# Designing a minibinder against a Maritalea DUF6950 protein

The target is a DUF6950 family protein from Maritalea: MGTGIEFEWGRHDCAHHMAKAIRARHAEHPILHYLHEYEDEQSAKALLKRIGGLCTLLATHFEEISPLSARDGDIGVISAKGLEAGCVVRNGRAVGLAPFGEFILPVSRLTKAYRV

The starting design is a helical minibinder of 69 residues: MSPETREMFRRVREYYNRKVEELLRKGLSEEELRELFEYFDAVLAITAGGFSEEEAERILRRMAEKLNQ

Here is the predicted structure of the unmutated complex.
Amino acid sequence: MGTGIEFEWGRHDCAHHMAKAIRARHAEHPILHYLHEYEDEQSAKALLKRIGGLCTLLATHFEEISPLSARDGDIGVISAKGLEAGCVVRNGRAVGLAPFGEFILPVSRLTKAYRV
Amino acid sequence: MSPETREMFRRVREYYNRKVEELLRKGLSEEELRELFEYFDAVLAITAGGFSEEEAERILRRMAEKLNQ
């Protein structure tokens, strides 16, 4: 069952989805400051380009772990052909937030994972 | 996004979320697994690739039509 909240860049997007999991462990983690540096799809993409990508940002702040070692609350990334999408490990699955809603992946599909 | 398009996306998402659960419980046939990976590729492209709303709708509508067969 979905959340009932519509995807919206800058308010209810994949970064805010991950941020909720991060806040559960680290209420004021420095990585959360990046949520204030974009407000729409264009500025979000520009921000990630300046940083060097989602995995680069996460690796600066969290320990990279095996996707198979990920636990509830950890962050996962699925990557292919230069694209990266972030998700949260929950109930043994990777759960992401896309414009069409929440989607589920097996953790074995994750390219990288990060201990939150 | 129209209500019809939103409902179509919901059906596709729910179908493939169930396929993930089926995969983890018992596995999938070769054809089913290929379809699931095609779905994952579409999700990644839509989420990260910046497909226009029109392009994303076209892809998910094609998948929804397969579910009606």
């Amino acid at each position: 069952m979905g959340t009932g909240i519509e995807f919206e860049w800058g308010r209810h997007d994949c970064a805010h989805h991950m941020a909720k999991a991060i806040r559960a462990r680290h209420a004021e983690h420095p990585i959360l400051h990046y949520l204030h540096e974009y407000e729409d799809e264009q500025s979000a993409k520009a921000l990630l380009k300046r940083i060097g990508g989602l995995c680069t940002l996460l690796a600066t702040h969290f320990e990279e772990i095996s996707p198979l070692s990920a636990r509830d609350g950890d962050i996962g990334v699925i990557s292919a052909k230069g694209l990266e999408a972030g998700c949260v490990v929950r109930n043994g699955r990777a759960v992401g937030l896309a414009p069409f809603g929440e989607f589920i992946l097996p953790v074995s599909r994750l390219t990288k994972a990060y201990r939150v | 996004m129209s209500p019809e398009t939103r409902e179509m996306f919901r059906r596709v998402r729910e179908y493939y979320n169930r396929k993930v659960e089926e995969l983890l419980r018992k596995g999938l046939s070769e054809e089913e697994l290929r379809e699931l990976f095609e779905y994952f590729d579409a999700v990644l492209a839509i989420t990260a690739g910046g497909f226009s709303e029109e392009e994303a709708e076209r892809i998910l509508r094609r998948m929804a039509e397969k579910l009606n067969q």

The site centers on the target's strands. Binder helix 1 lies along target F100 through P106 and reaches R93. Helix 2 covers target I78 through A85 and meets F103, L105 and R109, while helix 3 touches F100. Every structure and binding outcome here comes from computer modeling, not from measurement.

All mutations are in the binder, and each candidate is built on, and compared with, the best design so far.

## R13Q/N17T/I46V

Is R13Q/N17T/I46V predicted to be a stronger binder, a weaker one, or unchanged? Weaker. Binder R13 and N17 originally hydrogen-bond to the backbone of target F100 and I104, and I46 rests on target P99 and F100. The candidate has no reliable modeled placement. Shorter side chains may fall short of those partners, though no single mutation can be blamed.

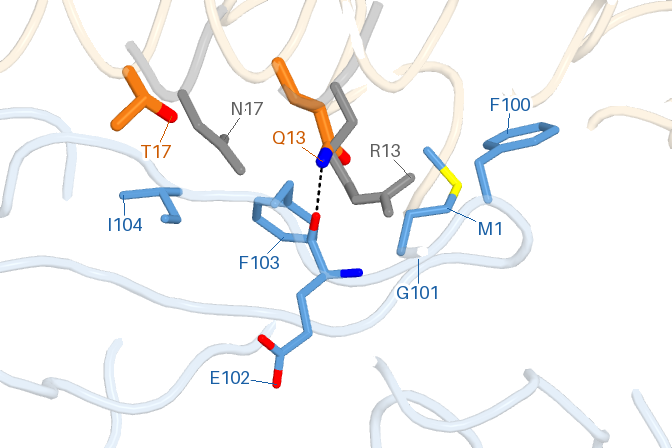
R13Q and N17T near target F100, E102 and I104, with old side chains gray, new ones orange and target residues blue. Throughout, dashed lines are the polar contacts of just the one model drawn; a bond that most other predictions lack is treated as absent in the text.

## L24I/G50V/L60N

Does L24I/G50V/L60N give the target a stronger predicted partner? No, a weaker one. Binder L24 lies against target R93 and L60 against F100, while G50 sits in a loop without steady contact. The candidate's position is uncertain, but losing a flexible glycine or a nonpolar leucine could unsettle the fold.

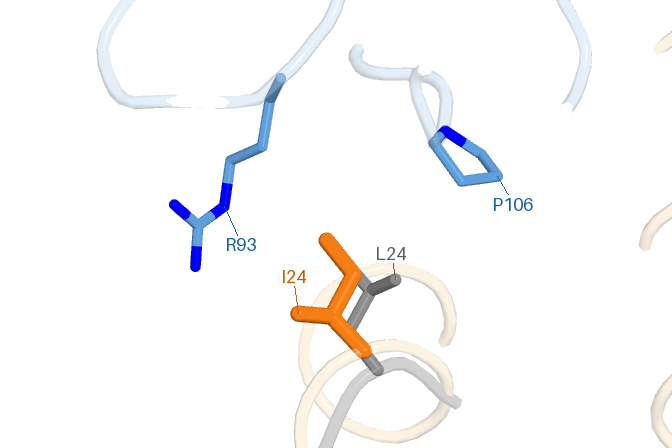
L24I near target R93 and P106.

## E21W

What is the predicted binding consequence of E21W? Decline. Binder E21, on helix 1, forms a salt bridge with target R93. Tryptophan removes the charge and adds bulk, either of which could explain why no convincing complex emerges.

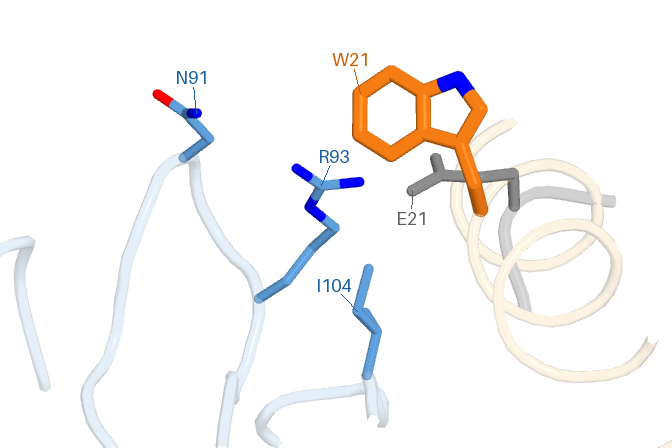
E21W near target N91, R93 and I104.

## L33K/F37D/A45I

What happens to binding with L33K/F37D/A45I? It is predicted to improve, and all three helix 2 mutations are carried forward. Binder F37 merely rests against target R109, whereas D37 forms a salt bridge with it. Binder position 33 still has no steady contact, and 45 still grazes target L83. The charge pair is the likeliest cause, although it is not tested alone.

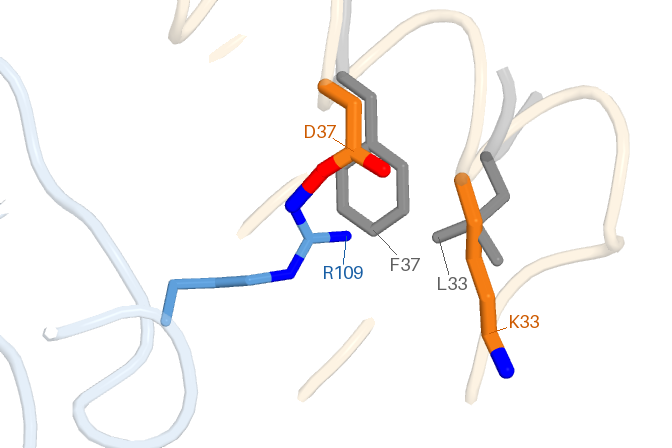
F37D and L33K, with target R109.

## E21M/T47K/E53L

Does E21M/T47K/E53L improve predicted binding? No, it is a large regression, with no dependable binding geometry. Methionine cannot keep binder E21's salt bridge to target R93. Binder T47 nestles against target C14 and A85, where a long, charged lysine probably fits poorly. Binder E53 has no steady contact to lose.

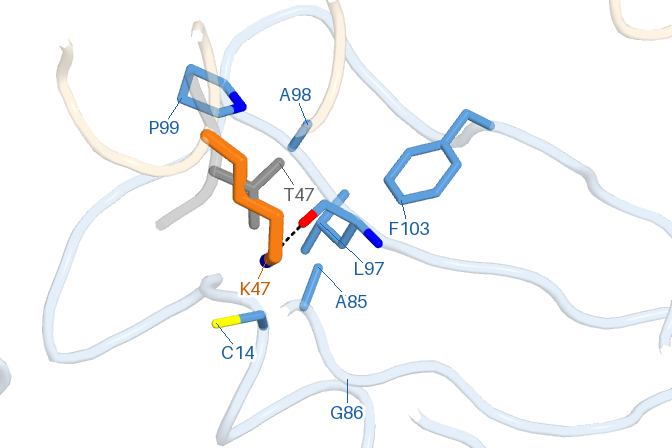
T47K near target C14, A85, A98 and F103.

## V43W/L44M/G49D

Where does V43W/L44M/G49D belong: stronger, weaker or unchanged? It is modeled as weaker. Binder V43 touches target F100 and F103, but W43 trades F103 for A98. Binder M44 keeps leucine's contacts and adds target I78, and D49 leans on target K45. Elsewhere, binder R13 loses its packing on target F100 and I46 leaves P99, so tryptophan's bulk may be shifting the helices.

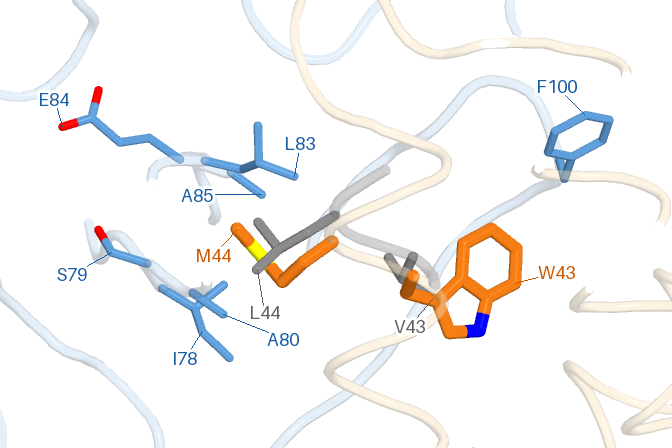
L44M and V43W near target I78, L83, A85 and F100.

## T47S

Could you check whether T47S makes a stronger partner? It makes an equivalent one, by prediction, and is not kept. Binder T47 sits against target C14 and A85, while serine only brushes target W9, A85, A98 and F103. Binder G49 gains a backbone hydrogen bond to target K45. Threonine's methyl group appears dispensable.

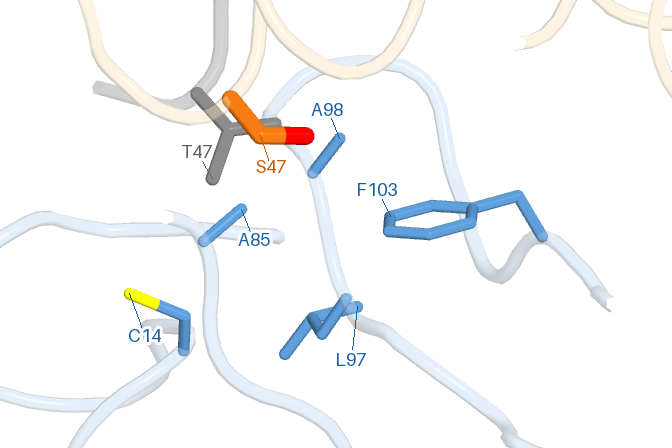
T47S near target C14, A85, A98 and F103.

## L44I/L60M

Which word sums up the expected binding effect of L44I/L60M? None. Binder I44 stays on target S79, A80, L83 and A85, exchanging E84 for I78, and M60 touches target F100 as leucine does. Both positions seem to accept similar nonpolar side chains. Neither mutation is retained.

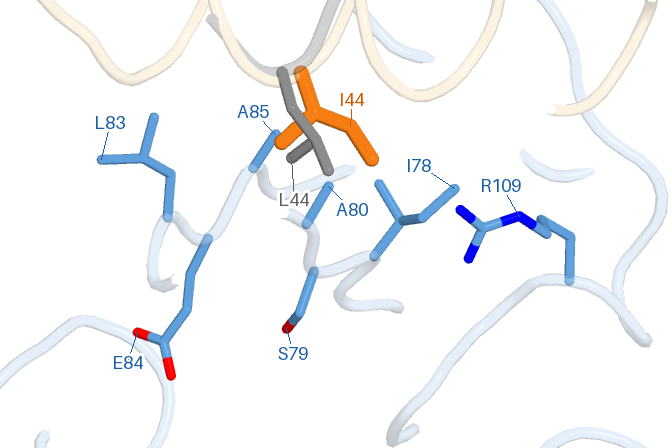
L44I near target I78, A80, L83 and A85.

## E21D/I45A/I46V

How does binding respond to E21D/I45A/I46V? It is predicted to stay level, so the best design so far stands. Binder D21 keeps the salt bridge to target R93, A45 grazes target L83 as isoleucine does, and V46 lets go of target P99 and F100. This suggests that charge matters more than length at 21, and that 45 and 46 contribute little.

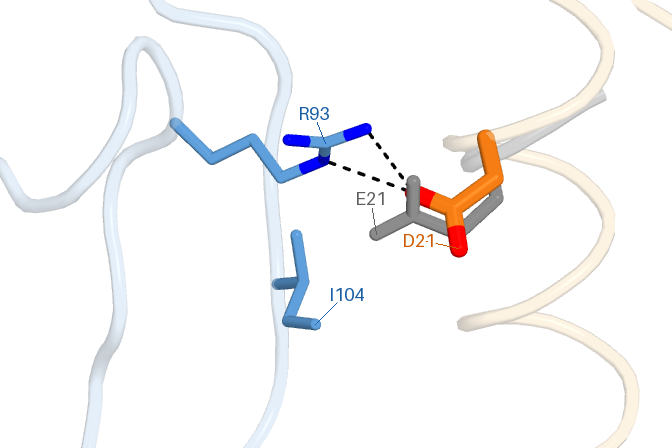
E21D near target R93 and I104.

## R13E/I45N/L60Q

Is R13E/I45N/L60Q an improvement in modeled binding? No, a regression. Binder E13 gives up arginine's hydrogen bond and packing with target F100, bonding instead to the backbone of E102. Binder N45 and Q60 touch target L83 and F100. An acid beside target E102, and polar groups on nonpolar surfaces, could each carry a cost.

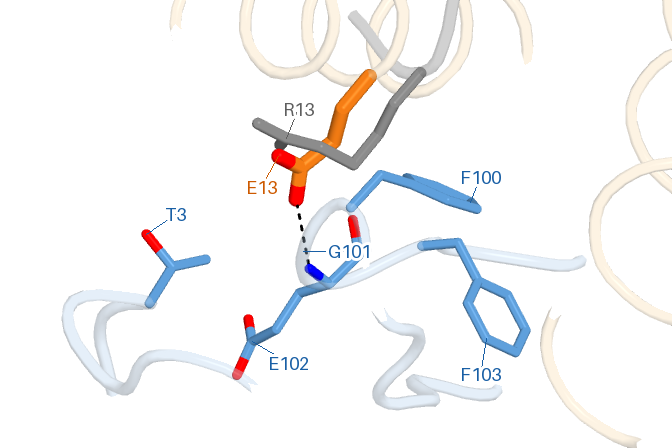
R13E near target F100, G101 and E102.

## F9Y/L44Y/E53P

Would you class F9Y/L44Y/E53P as stronger, weaker or unchanged? The prediction is weaker. Binder Y9 still meets target F100, but Y44 reaches only target I78 and A80, giving up leucine's contacts with S79 and L83 through A85. A rigid ring may suit this patch poorly. Binder P53 has no steady contact but could disturb helix 3.

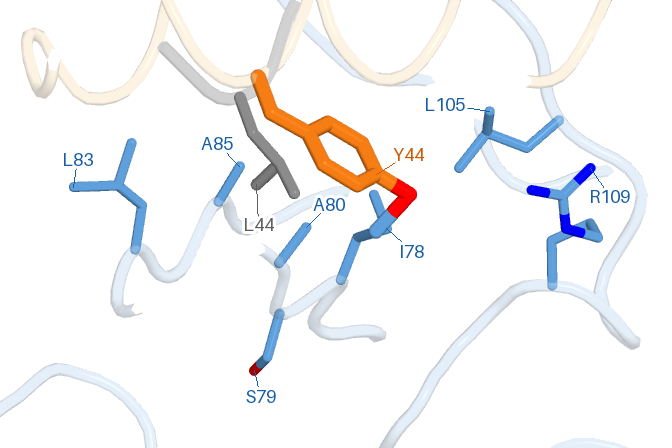
L44Y near target I78, A80, L83 and A85.

## R13N/F40Y

Does the target find a stronger partner in R13N/F40Y? Yes, a far stronger one is predicted, and both mutations are kept. Binder N13 moves its hydrogen bond from the backbone of target F100 to that of E102, and packs against F100 and F103. Binder Y40 keeps target L105 and R109, swaps P106 for I78, and hydrogen-bonds to the backbone of I104, which phenylalanine's side chain cannot do. Both plausibly satisfy exposed backbone groups along the target's strand, so the credit goes to the pair.

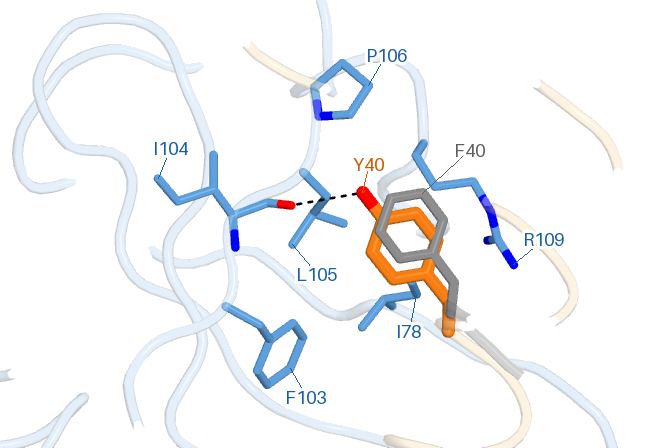
F40Y near target I78, I104, L105 and R109.

## F9Y/L24M/Y40D

What verdict describes predicted binding after F9Y/L24M/Y40D? Decline, and a steep one, with no trustworthy docked arrangement. The changes at binder 9 and 24, beside target F100 and R93, are chemically mild. Y40D is the main suspect, since it removes the ring and hydroxyl and puts a charge among target I78, F103 and L105.

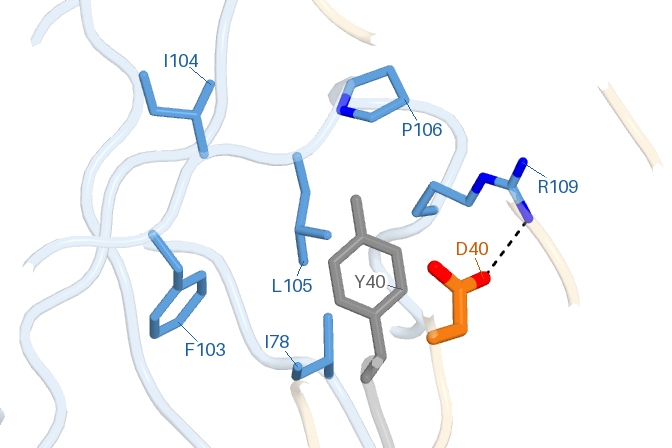
Y40D near target I78, F103, I104 and L105.

## A48M

What becomes of binding when the binder carries A48M? It is expected to improve, and this becomes the best design so far. Binder A48, late in helix 2, touches only target L83. Methionine also reaches target W9, and its backbone hydrogen-bonds to target K45. The longer, flexible side chain probably covers nonpolar surface that alanine leaves bare.

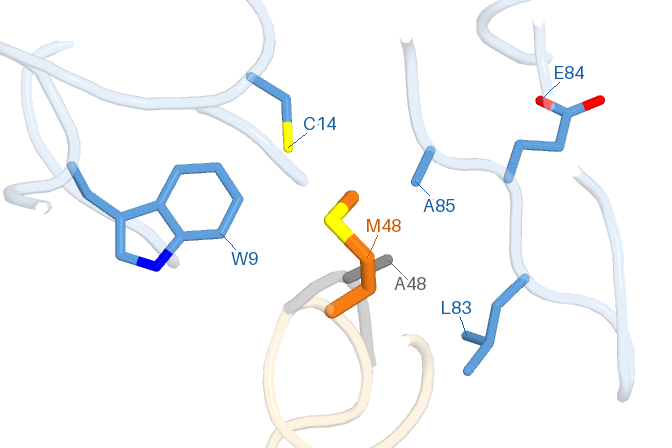
A48M near target W9, C14 and L83.

## V43L

Does V43L represent a gain in predicted binding? No, a large regression. Binder V43 touches both target F100 and F103, while leucine keeps only F103. That one lost contact hardly explains so large a drop. Together with the tryptophan candidate, however, it suggests that larger side chains fit this space badly.

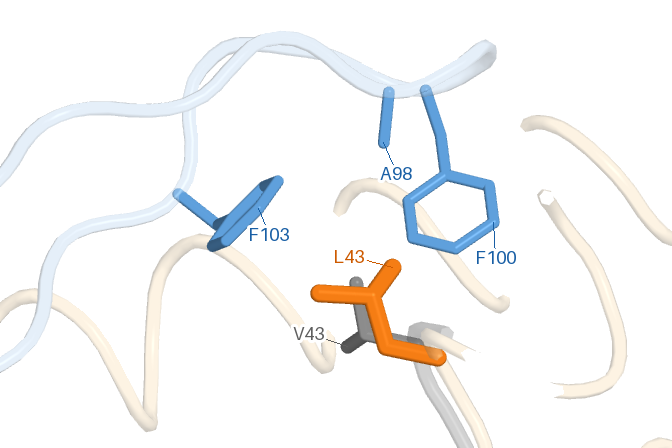
V43L near target A98, F100 and F103.

## N13R/Y40F

Does N13R/Y40F sort as stronger, weaker or unchanged? It is computed to be weaker. Binder R13 still touches target F100 and E102, and F40 still lies on target I78, L105 and R109. Both lose F103, however, and the hydrogen bonds to the backbone of target E102 and I104 disappear. The reversal supports the pair's value without separating its members.

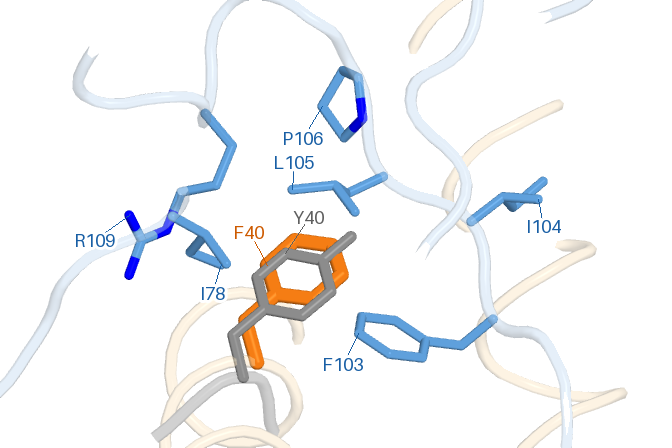
Y40F near target I78, I104, L105 and R109.

## The resulting design

The best design overall carries R13N/L33K/F37D/F40Y/A45I/A48M. It is predicted to bind far better than the start, through a confidently modeled interface.

Its sequence is: MSPETREMFRRVNEYYNRKVEELLRKGLSEEEKRELDEYYDAVLIITMGGFSEEEAERILRRMAEKLNQ

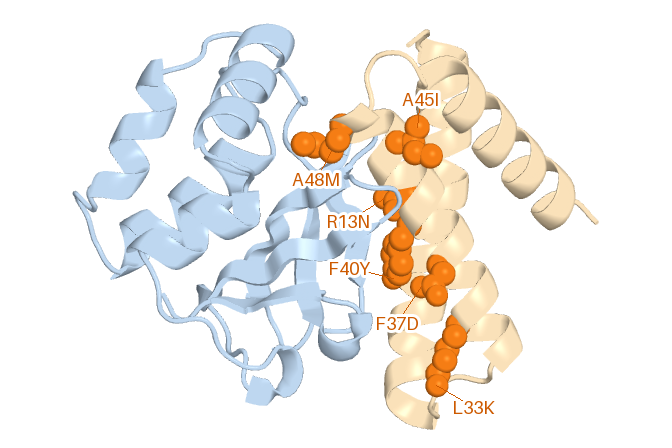
The final complex, with the target pale blue, the binder pale orange and side chains that differ from the start as orange spheres.

## What this target wants

The predictions favor a binder that hydrogen-bonds to the backbone of target E102 and I104, using N13, N17 and Y40, with the tyrosine ring packed among target I78, F103 and L105. They favor acids at binder 21 and 37, facing target R93 and R109.

The favored nonpolar contacts come from a compact valine at binder 43 against target F100 and F103, leucine or isoleucine at 44 over target A80, L83 and A85, and methionine at 48 reaching target W9. Binder F9 and L60 also cover target F100, and a small threonine or serine suits 47.

The clearest changes to avoid, each tested alone, are leucine at binder 43 and tryptophan at 21. Candidates with several mutations also caution, less firmly, against aspartate at 40, lysine at 47, glutamate at 13 and aromatic rings at 43 or 44.